# Binding a formyltransferase at a strand edge and a helical face

This site on a Xenorhabdus formyltransferase family protein posed a mixed chemical problem. A strand edge offered backbone hydrogen bonds, while the neighboring helical surface presented aromatic and aliphatic side chains interspersed with charges. The starting design was a 63-residue minibinder that reached across both.

Target sequence: MAPFWLNHFEKKIVNAHSAVLPYARGMYAIEQLTATGNKDAVERAAGATLHYVDTGIDTGAIIERKKLLSLWSLETIWAVKGESYLLAFELMKDYLERSKPFNFIDTLSVEYGTDSPLFTSKTFMDKVKRQAEYCFLKMKGI

Starting binder: MSQLERLLEAAREVRDAAARGADALEEAERSEPPVEVTDGDTRIRFDPRRGTFTLILLPEDER

Computed backbone of the complex, before any changes:
């Protein structure tokens, strides 16, 4: 998370994350959140976020967020993951088309509370993948 | 054609793999290298394993 390019860090790096911050941070975030069985948490977190990179994991100032409106129409949690990539691309593209990208203006004010879990790749084992698949279908009512 | 279209195509390939299921998505994430393009003053990187696009403003002497 802190490669050598952070030596040039002064609002020169933006990230498009495939979940809605602050509601799901880190690696495989929407999948691991889904595995918890909390439907309301998944509804809040499904989508994408454009944010400045700071020294934390997915904690930089938020530029824009978009919710995945198709969430419950998708057949699997994996389809949700895939569509969130496309939504993140749209955020990145729209940002690059602004008149002054990389200016530190118009950020969203959000509070990081108890609903800001951080997930790592170390916890994304086969049983968690299977649980995410099961929980997603249960949330859809299947 | 455009550099952004290359990024979009890469993201669509992962999305299409995901539509086929978990095994196909895992294979795409494992076998697909990160895609990096330059668009104007910005370097953009799509990393399938991270599910992110990282945008870096290039230093003035690299433009």
């Amino acid at each position: 998370m802190a490669p050598f390019w952070l030596n040039h860090f002064e609002k020169k790096i933006v990230n498009a994350h495939s979940a809605v911050l602050p509601y799901a941070r880190g690696m495989y975030a929407i999948e691991q959140l889904t595995a918890t069985g909390n439907k309301d948490a998944v509804e809040r977190a499904a989508g994408a976020t454009l944010h400045y990179v700071d020294t934390g994991i997915d904690t930089g100032a938020i530029i824009e967020r978009k919710k995945l409106l198709s969430l419950w129409s998708l057949e699997t949690i994996w389809a949700v993951k895939g569509e969130s990539y496309l939504l993140a691309f749209e955020l990145m593209k729209d940002y690059l088309e602004r008149s002054k990208p990389f200016n530190f203006i118009d950020t969203l004010s959000v509070e990081y509370g108890t609903d800001s879990p951080l997930f790592t790749s170390k916890t994304f084992m086969d049983k968690v993948k299977r649980q995410a698949e099961y929980c997603f279908l249960k949330m859809k009512g299947i | 054609m455009s550099q952004l279209e290359r990024l979009l195509e890469a993201a669509r390939e992962v999305r299409d793999a995901a539509a086929r299921g978990a095994d196909a998505l895992e294979e795409a994430e494992r076998s697909e290298p990160p895609v990096e393009v330059t668009d104007g003053d910005t370097r953009i990187r799509f990393d399938p394993r991270r599910g992110t696009f990282t945008l870096i403003l290039l230093p003035e002497d690299e433009r």

Every structure and binding outcome here was computed, and none was measured. Each trial mutated the baseline, meaning the best design so far, and was compared with it.

## The first helix

In trial 1, introducing A11->F sharply reduced predicted binding. The binder's A11 had only grazed target L86, whereas the phenylalanine rested against target F89. Contacts with target W78 and I13 disappeared elsewhere, suggesting that the bulky ring disturbed the wider fit.

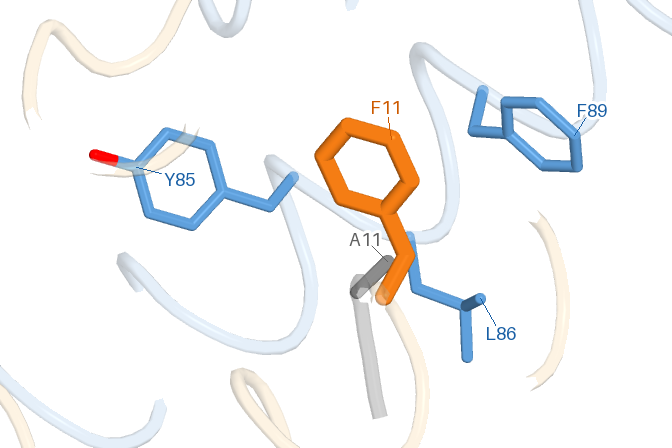
A11->F beside target Y85, L86 and F89, with the old side chain gray, the new one orange and target residues blue. In every panel, a dashed line is a polar contact in that particular model; a bond that most other predictions lack is treated as absent in the text.

For the R12->F variant in trial 2, computed affinity fell steeply. The new ring turned a glancing contact with target L86 into proper packing, so the contacts did not explain the loss.

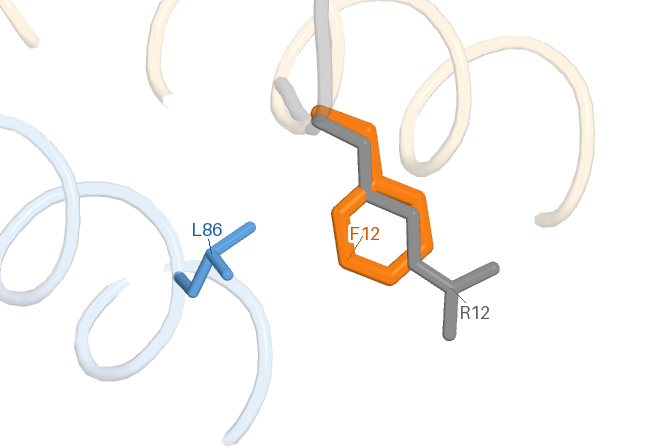
R12->F beside target L86.

## An outlying loop and the charged rim

Trial 3, D41->A, stabilized the modelled complex and became the baseline. Neither side chain made steady contact with the target. Removing a negative charge may have helped indirectly, but the interface offered no direct explanation.

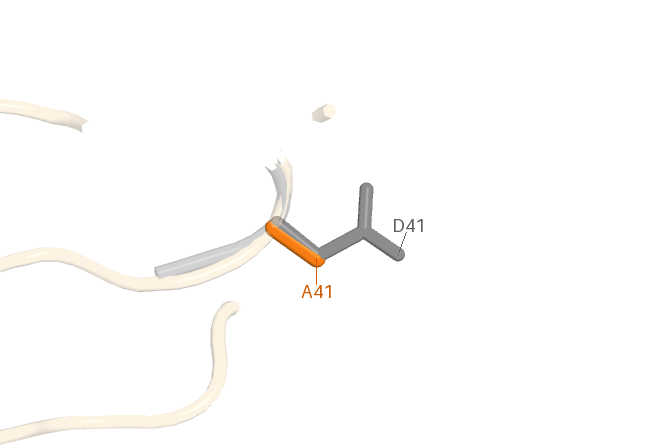
D41->A, with no target residue close enough to draw.

When trial 4 introduced A18->G, D23->E and E29->R, predicted binding improved, and all three were carried forward. Binder G18 exchanged packing against target W78 for a backbone hydrogen bond with target A79, while binder E23 had no steady partner. Binder R29 kept the contact with target Y28 and added a salt bridge to target E31, despite lying near the target's positive K81. This trial alone could not divide the credit.

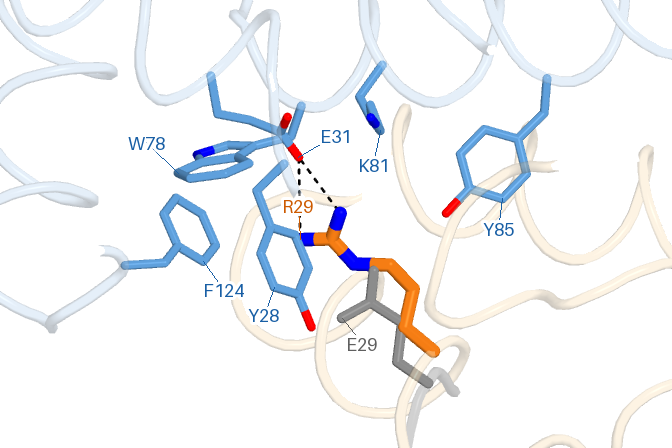
E29->R among target Y28, E31, W78, K81, Y85 and F124.

With A19->G, R29->E and L57->I in trial 5, expected affinity dropped greatly. Binder E29 hydrogen-bonded to target Y85, but faced target E31 with a like charge in place of the salt bridge, a plausible cost. Binder position 19 still just brushed target A79, and binder I57 kept its backbone bond to target K12 while adding contact with target P101.

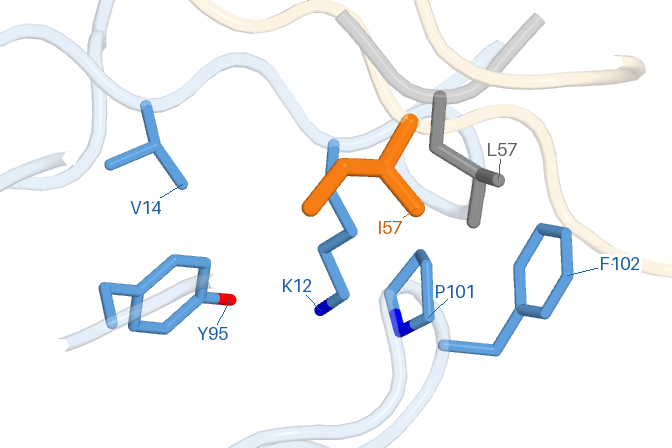
L57->I among target K12, V14, Y95, P101 and F102.

## Around the loop leading into the third strand

Trial 6 paired L8->I with R50->G and strongly destabilized the predicted complex. Binder I8 stayed against target F89 and also reached K93. Binder G50 gave up most of the contact with target M27, and neighboring G51 lost its hydrogen bond to target S18. A second consecutive glycine may have made this loop too flexible.

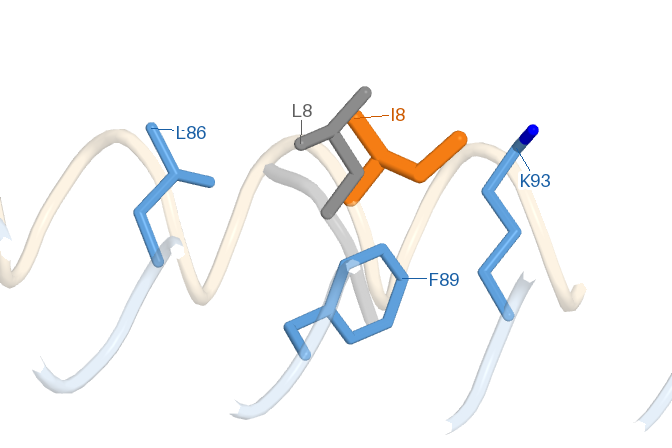
L8->I beside target L86, F89 and K93.

When R29->E, R49->K and T54->S were introduced in trial 7, modelled binding declined sharply. Two changes were conservative: binder K49 remained at the fringe of the interface, and S54 preserved the hydrogen bond to target N15. The charge reversal beside target E31 was the likeliest culprit, though it was not isolated here.

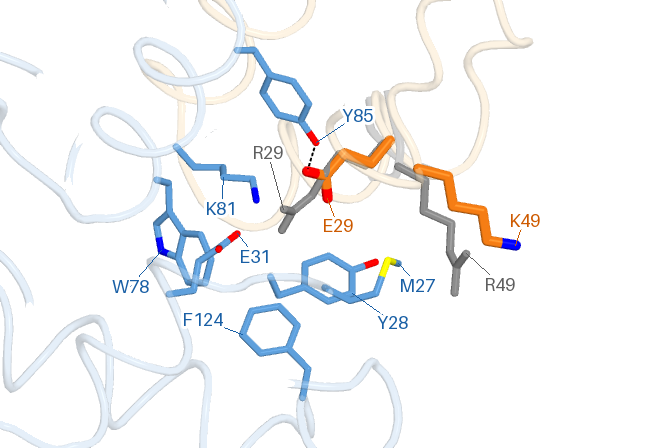
R29->E and R49->K among target M27, Y28, E31, W78, K81, Y85 and F124.

For R29->E alone, in trial 8, predicted affinity declined. A hydrogen bond to target Y85 apparently could not replace arginine's packing against target Y28 and salt bridge to E31. The loss was smaller than in trials 5 and 7, suggesting that the accompanying mutations there carried costs too.

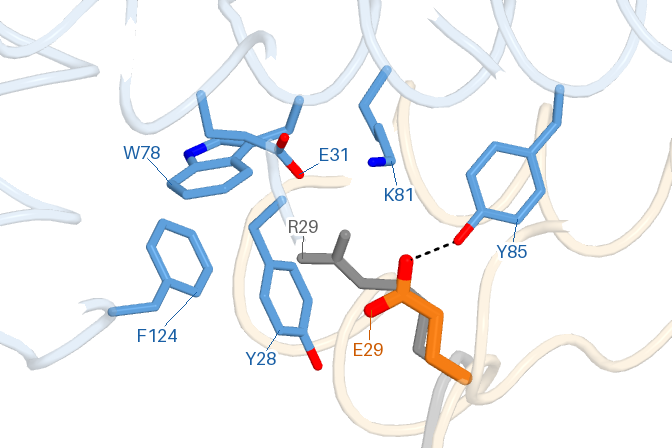
R29->E among target Y28, E31, W78, K81, Y85 and F124.

## The paired strand and its surroundings

Trial 9, R49->F with L55->F, destabilized the computed complex. Binder F49 settled against target M27. Binder F55 kept the backbone bond to target V14 and reached target L50, but lost target F102. The added aromatic surface brought no net benefit, and neither ring could be blamed individually.

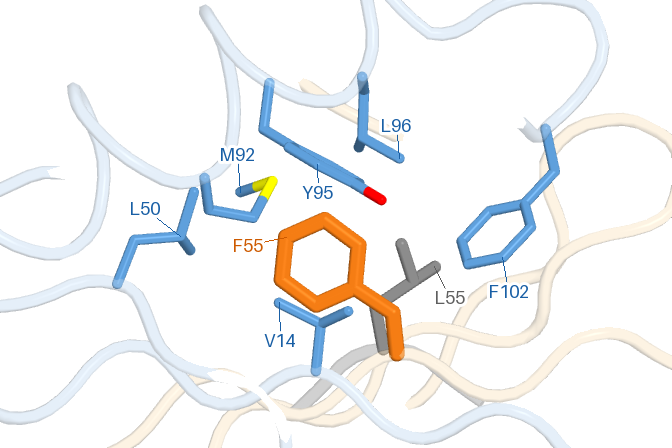
L55->F among target V14, L50, M92, Y95, L96 and F102.

Introducing R12->N, G51->P and F53->Y in trial 10 greatly weakened predicted binding. Binder N12 still skimmed target L86, and binder P51 kept its bond to target S18 while adding contact with M27. Binder Y53 gained target A16 but lost M92, and the salt bridge to target E31 disappeared. Tyrosine's hydroxyl may have been poorly suited to this nonpolar pocket.

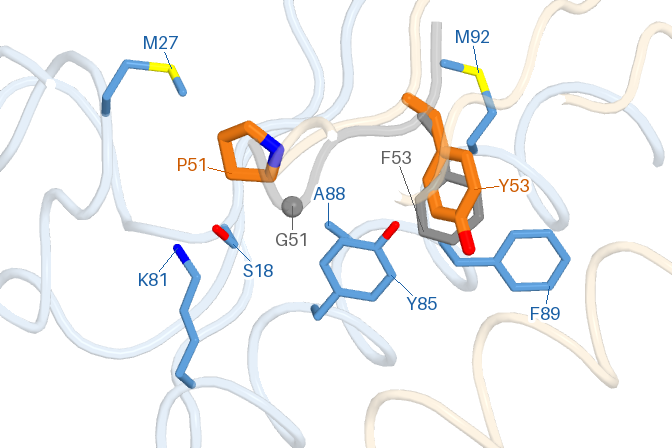
F53->Y and G51->P among target S18, M27, K81, Y85, A88, F89 and M92.

For the F53->N variant in trial 11, modelled affinity plunged. Phenylalanine had nestled against target A88, F89 and M92 while its backbone bonded to target A16. The small, polar asparagine lost all of this, and the binder shifted on the target. That implicated F53 as an anchor linking strand pairing to hydrophobic packing.

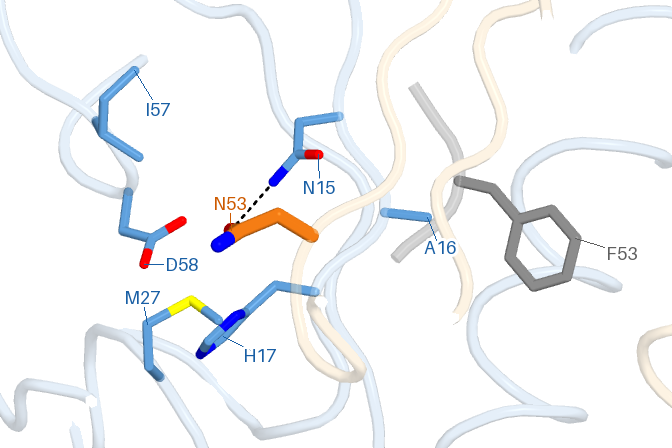
F53->N, with the old binder laid onto the new pose, near target N15, A16, H17, M27, I57 and D58.

Trial 12 combined A22->H, P48->L and R50->Q and destabilized the predicted complex. Binder H22 added contact with target K129, and binder L48 leaned against target Y85. However, binder Q50 scarcely reached target M27, binder F46 lost target Y85, and the salt bridge to target E31 broke. These losses seemed to outweigh the new packing.

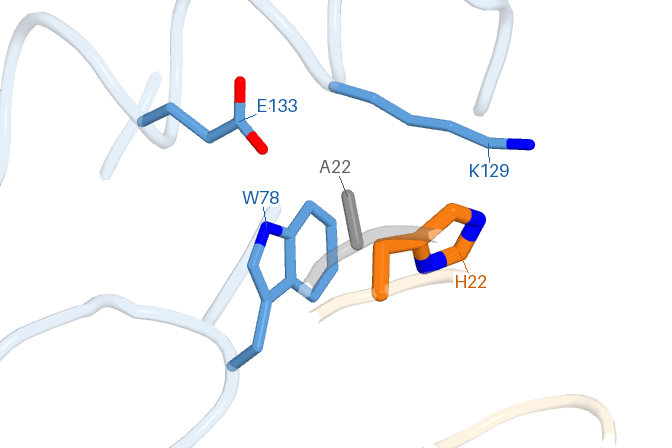
A22->H beside target W78, K129 and E133.

When trial 13 introduced R50->Y and F53->L, computed binding fell sharply. Binder Y50 maintained contact with target M27. Binder L53 retained target F89 and M92 but traded A88 for A16, and hydrogen bonds to target N15 and S18 vanished nearby. Hydrophobicity alone may have been insufficient at position 53, although the second mutation left that uncertain.

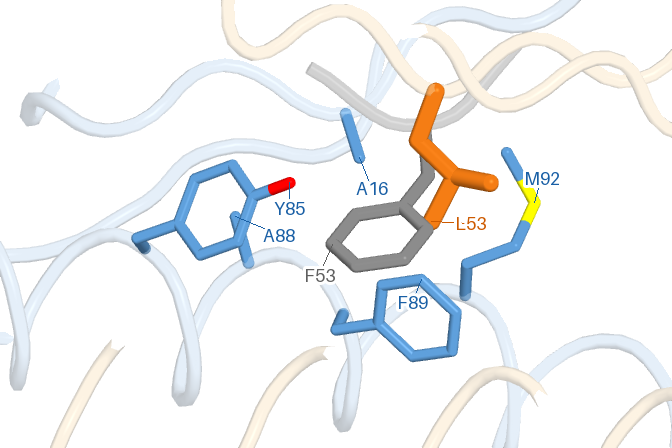
F53->L among target A16, Y85, A88, F89 and M92.

For P59->D in trial 14, predicted affinity held about steady, and the baseline was retained. Proline had touched target K11, whereas aspartate found no lasting partner, suggesting that this peripheral contact mattered little.

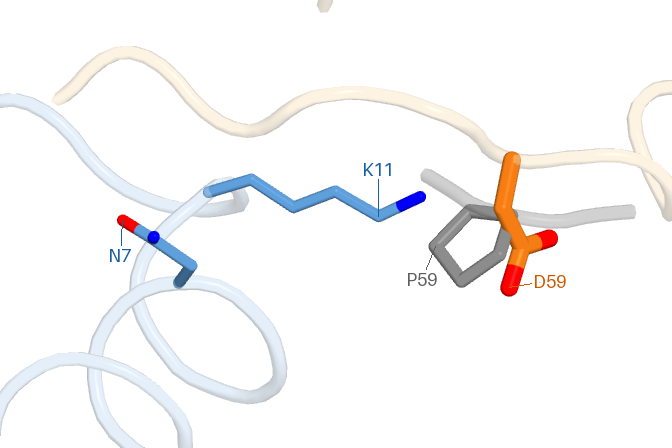
P59->D near target N7 and K11.

## Along the target's helical face

Trial 15, L7->V with R15->Y, severely destabilized the modelled complex. The shorter valine no longer reached target F89. The tyrosine lay against target G82, Y85 and L86, but could not reproduce arginine's salt bridge to target E83. Either loss could have contributed.

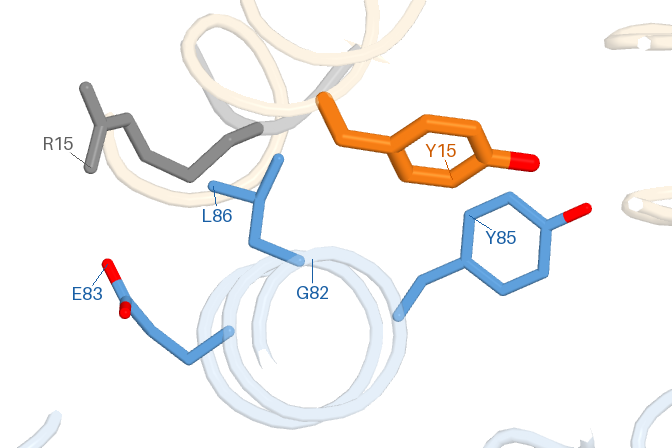
R15->Y beside target G82, E83, Y85 and L86.

When T42->Y and L55->I were introduced in trial 16, predicted binding improved, and both joined the baseline. Binder T42 had made no steady contact, but tyrosine reached target L96 and F102, a nonpolar patch suited to a broad ring. Binder I55 released target Y95 while keeping its other packing and its backbone bond to target V14. Binder L4 and I44 also gained contact with target M92. The ring offered an appealing explanation, but neither mutation was tested alone.

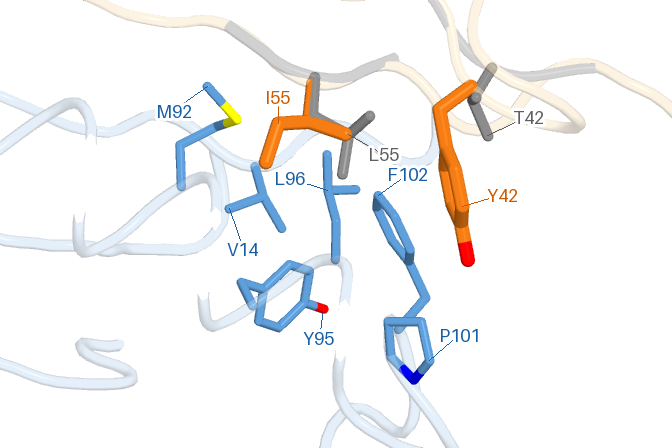
L55->I and T42->Y among target V14, M92, Y95, L96, P101 and F102.

With R15->A and G18->P in trial 17, expected affinity declined steeply. Alanine surrendered the salt bridge to target E83. Proline touched target W78 but lost glycine's backbone bond to target A79, and its rigid ring may also have strained the binder's helix.

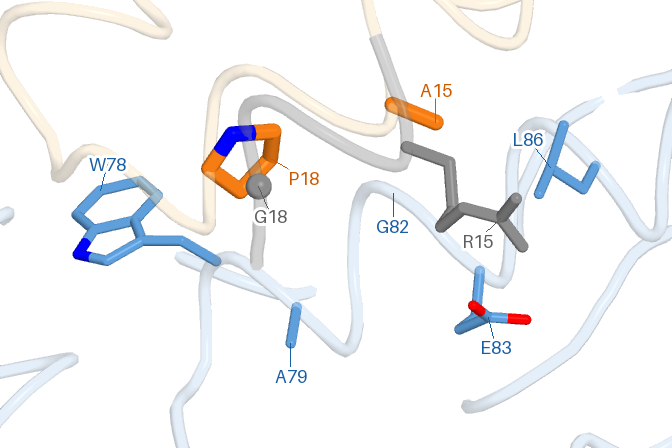
R15->A and G18->P among target W78, A79, G82, E83 and L86.

Trial 18, F46->L, strongly destabilized the predicted complex. Leucine still touched target Y85, but binder P48 lost its backbone hydrogen bond to that tyrosine, and binder R49 lost contact with target M27. The flat aromatic ring probably helped position the adjacent loop in a way leucine could not.

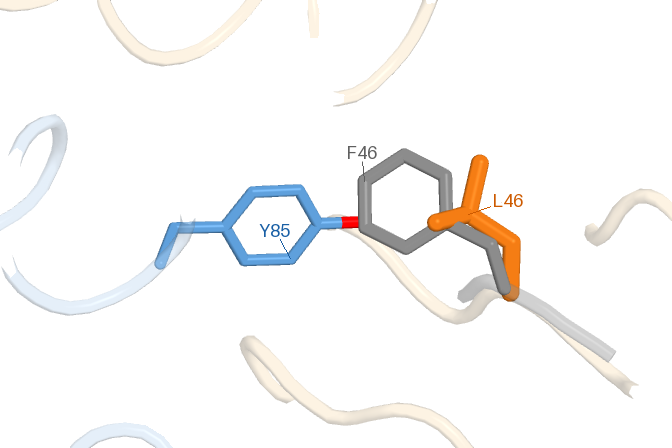
F46->L beside target Y85.

When trial 19 introduced R29->Y, Y42->R and G51->E, computed binding dropped greatly. Binder Y29 rested against target Y28 and Y85 but forfeited the salt bridge to E31. Binder R42 gained hydrogen bonds to target S99 and the L96 backbone while losing F102. Binder E51 formed a salt bridge with target K81 and a hydrogen bond to Y28, yet sat near the target's negative E31. The new polar contacts apparently could not repay these costs.

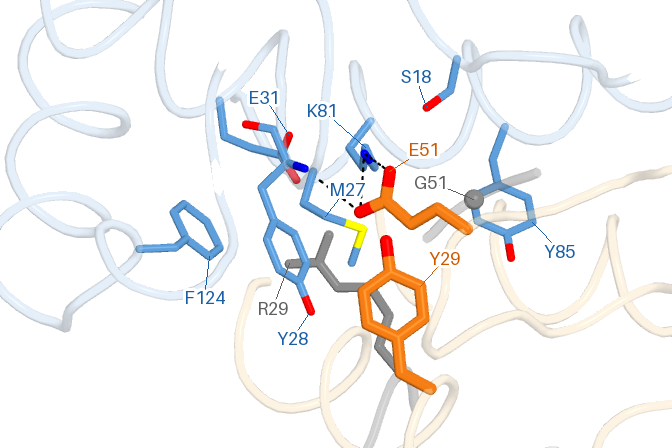
G51->E and R29->Y among target S18, M27, Y28, E31, K81, Y85 and F124.

## The whole interface

The best design came from trial 16 and carried A18->G, D23->E, E29->R, D41->A, T42->Y and L55->I. It was predicted to bind far better than the start, with a confidently modelled interface.

Final binder: MSQLERLLEAAREVRDAGARGAEALEEARRSEPPVEVTDGAYRIRFDPRRGTFTIILLPEDER

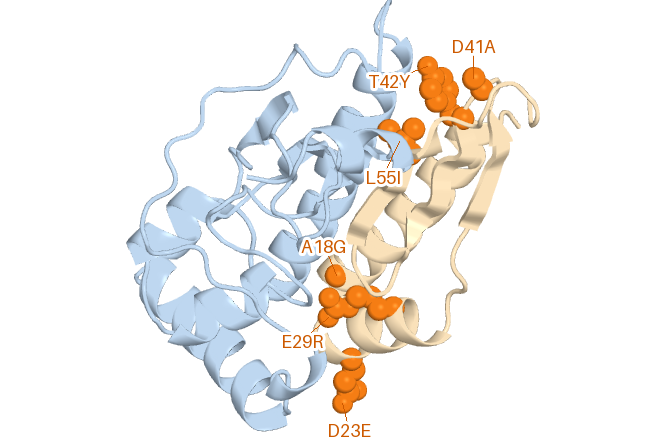
The final complex, with the target pale blue, the binder pale orange and side chains that differ from the start shown as orange spheres.

The predictions favored a binder strand whose positions 53, 55 and 57 paired with the backbone of target A16, V14 and K12 while supplying nonpolar side chains. Phenylalanine was preferred at binder position 53, against target A88, F89 and M92, and at position 46, against target Y85. Binder Y42 and I55 were favored together over target L96 and F102, while binder L7 and L8 covered target F89.

Around that core, the models favored arginine at binder position 29 opposite target E31. With less direct evidence, they also favored binder R15 opposite target E83 and binder G18 beside target A79. They argued against phenylalanine at binder positions 11 and 12, an acid at 29, leucine at 46 and a small polar residue at 53. Extra contacts were generally a poor trade when established salt bridges or backbone hydrogen bonds were lost.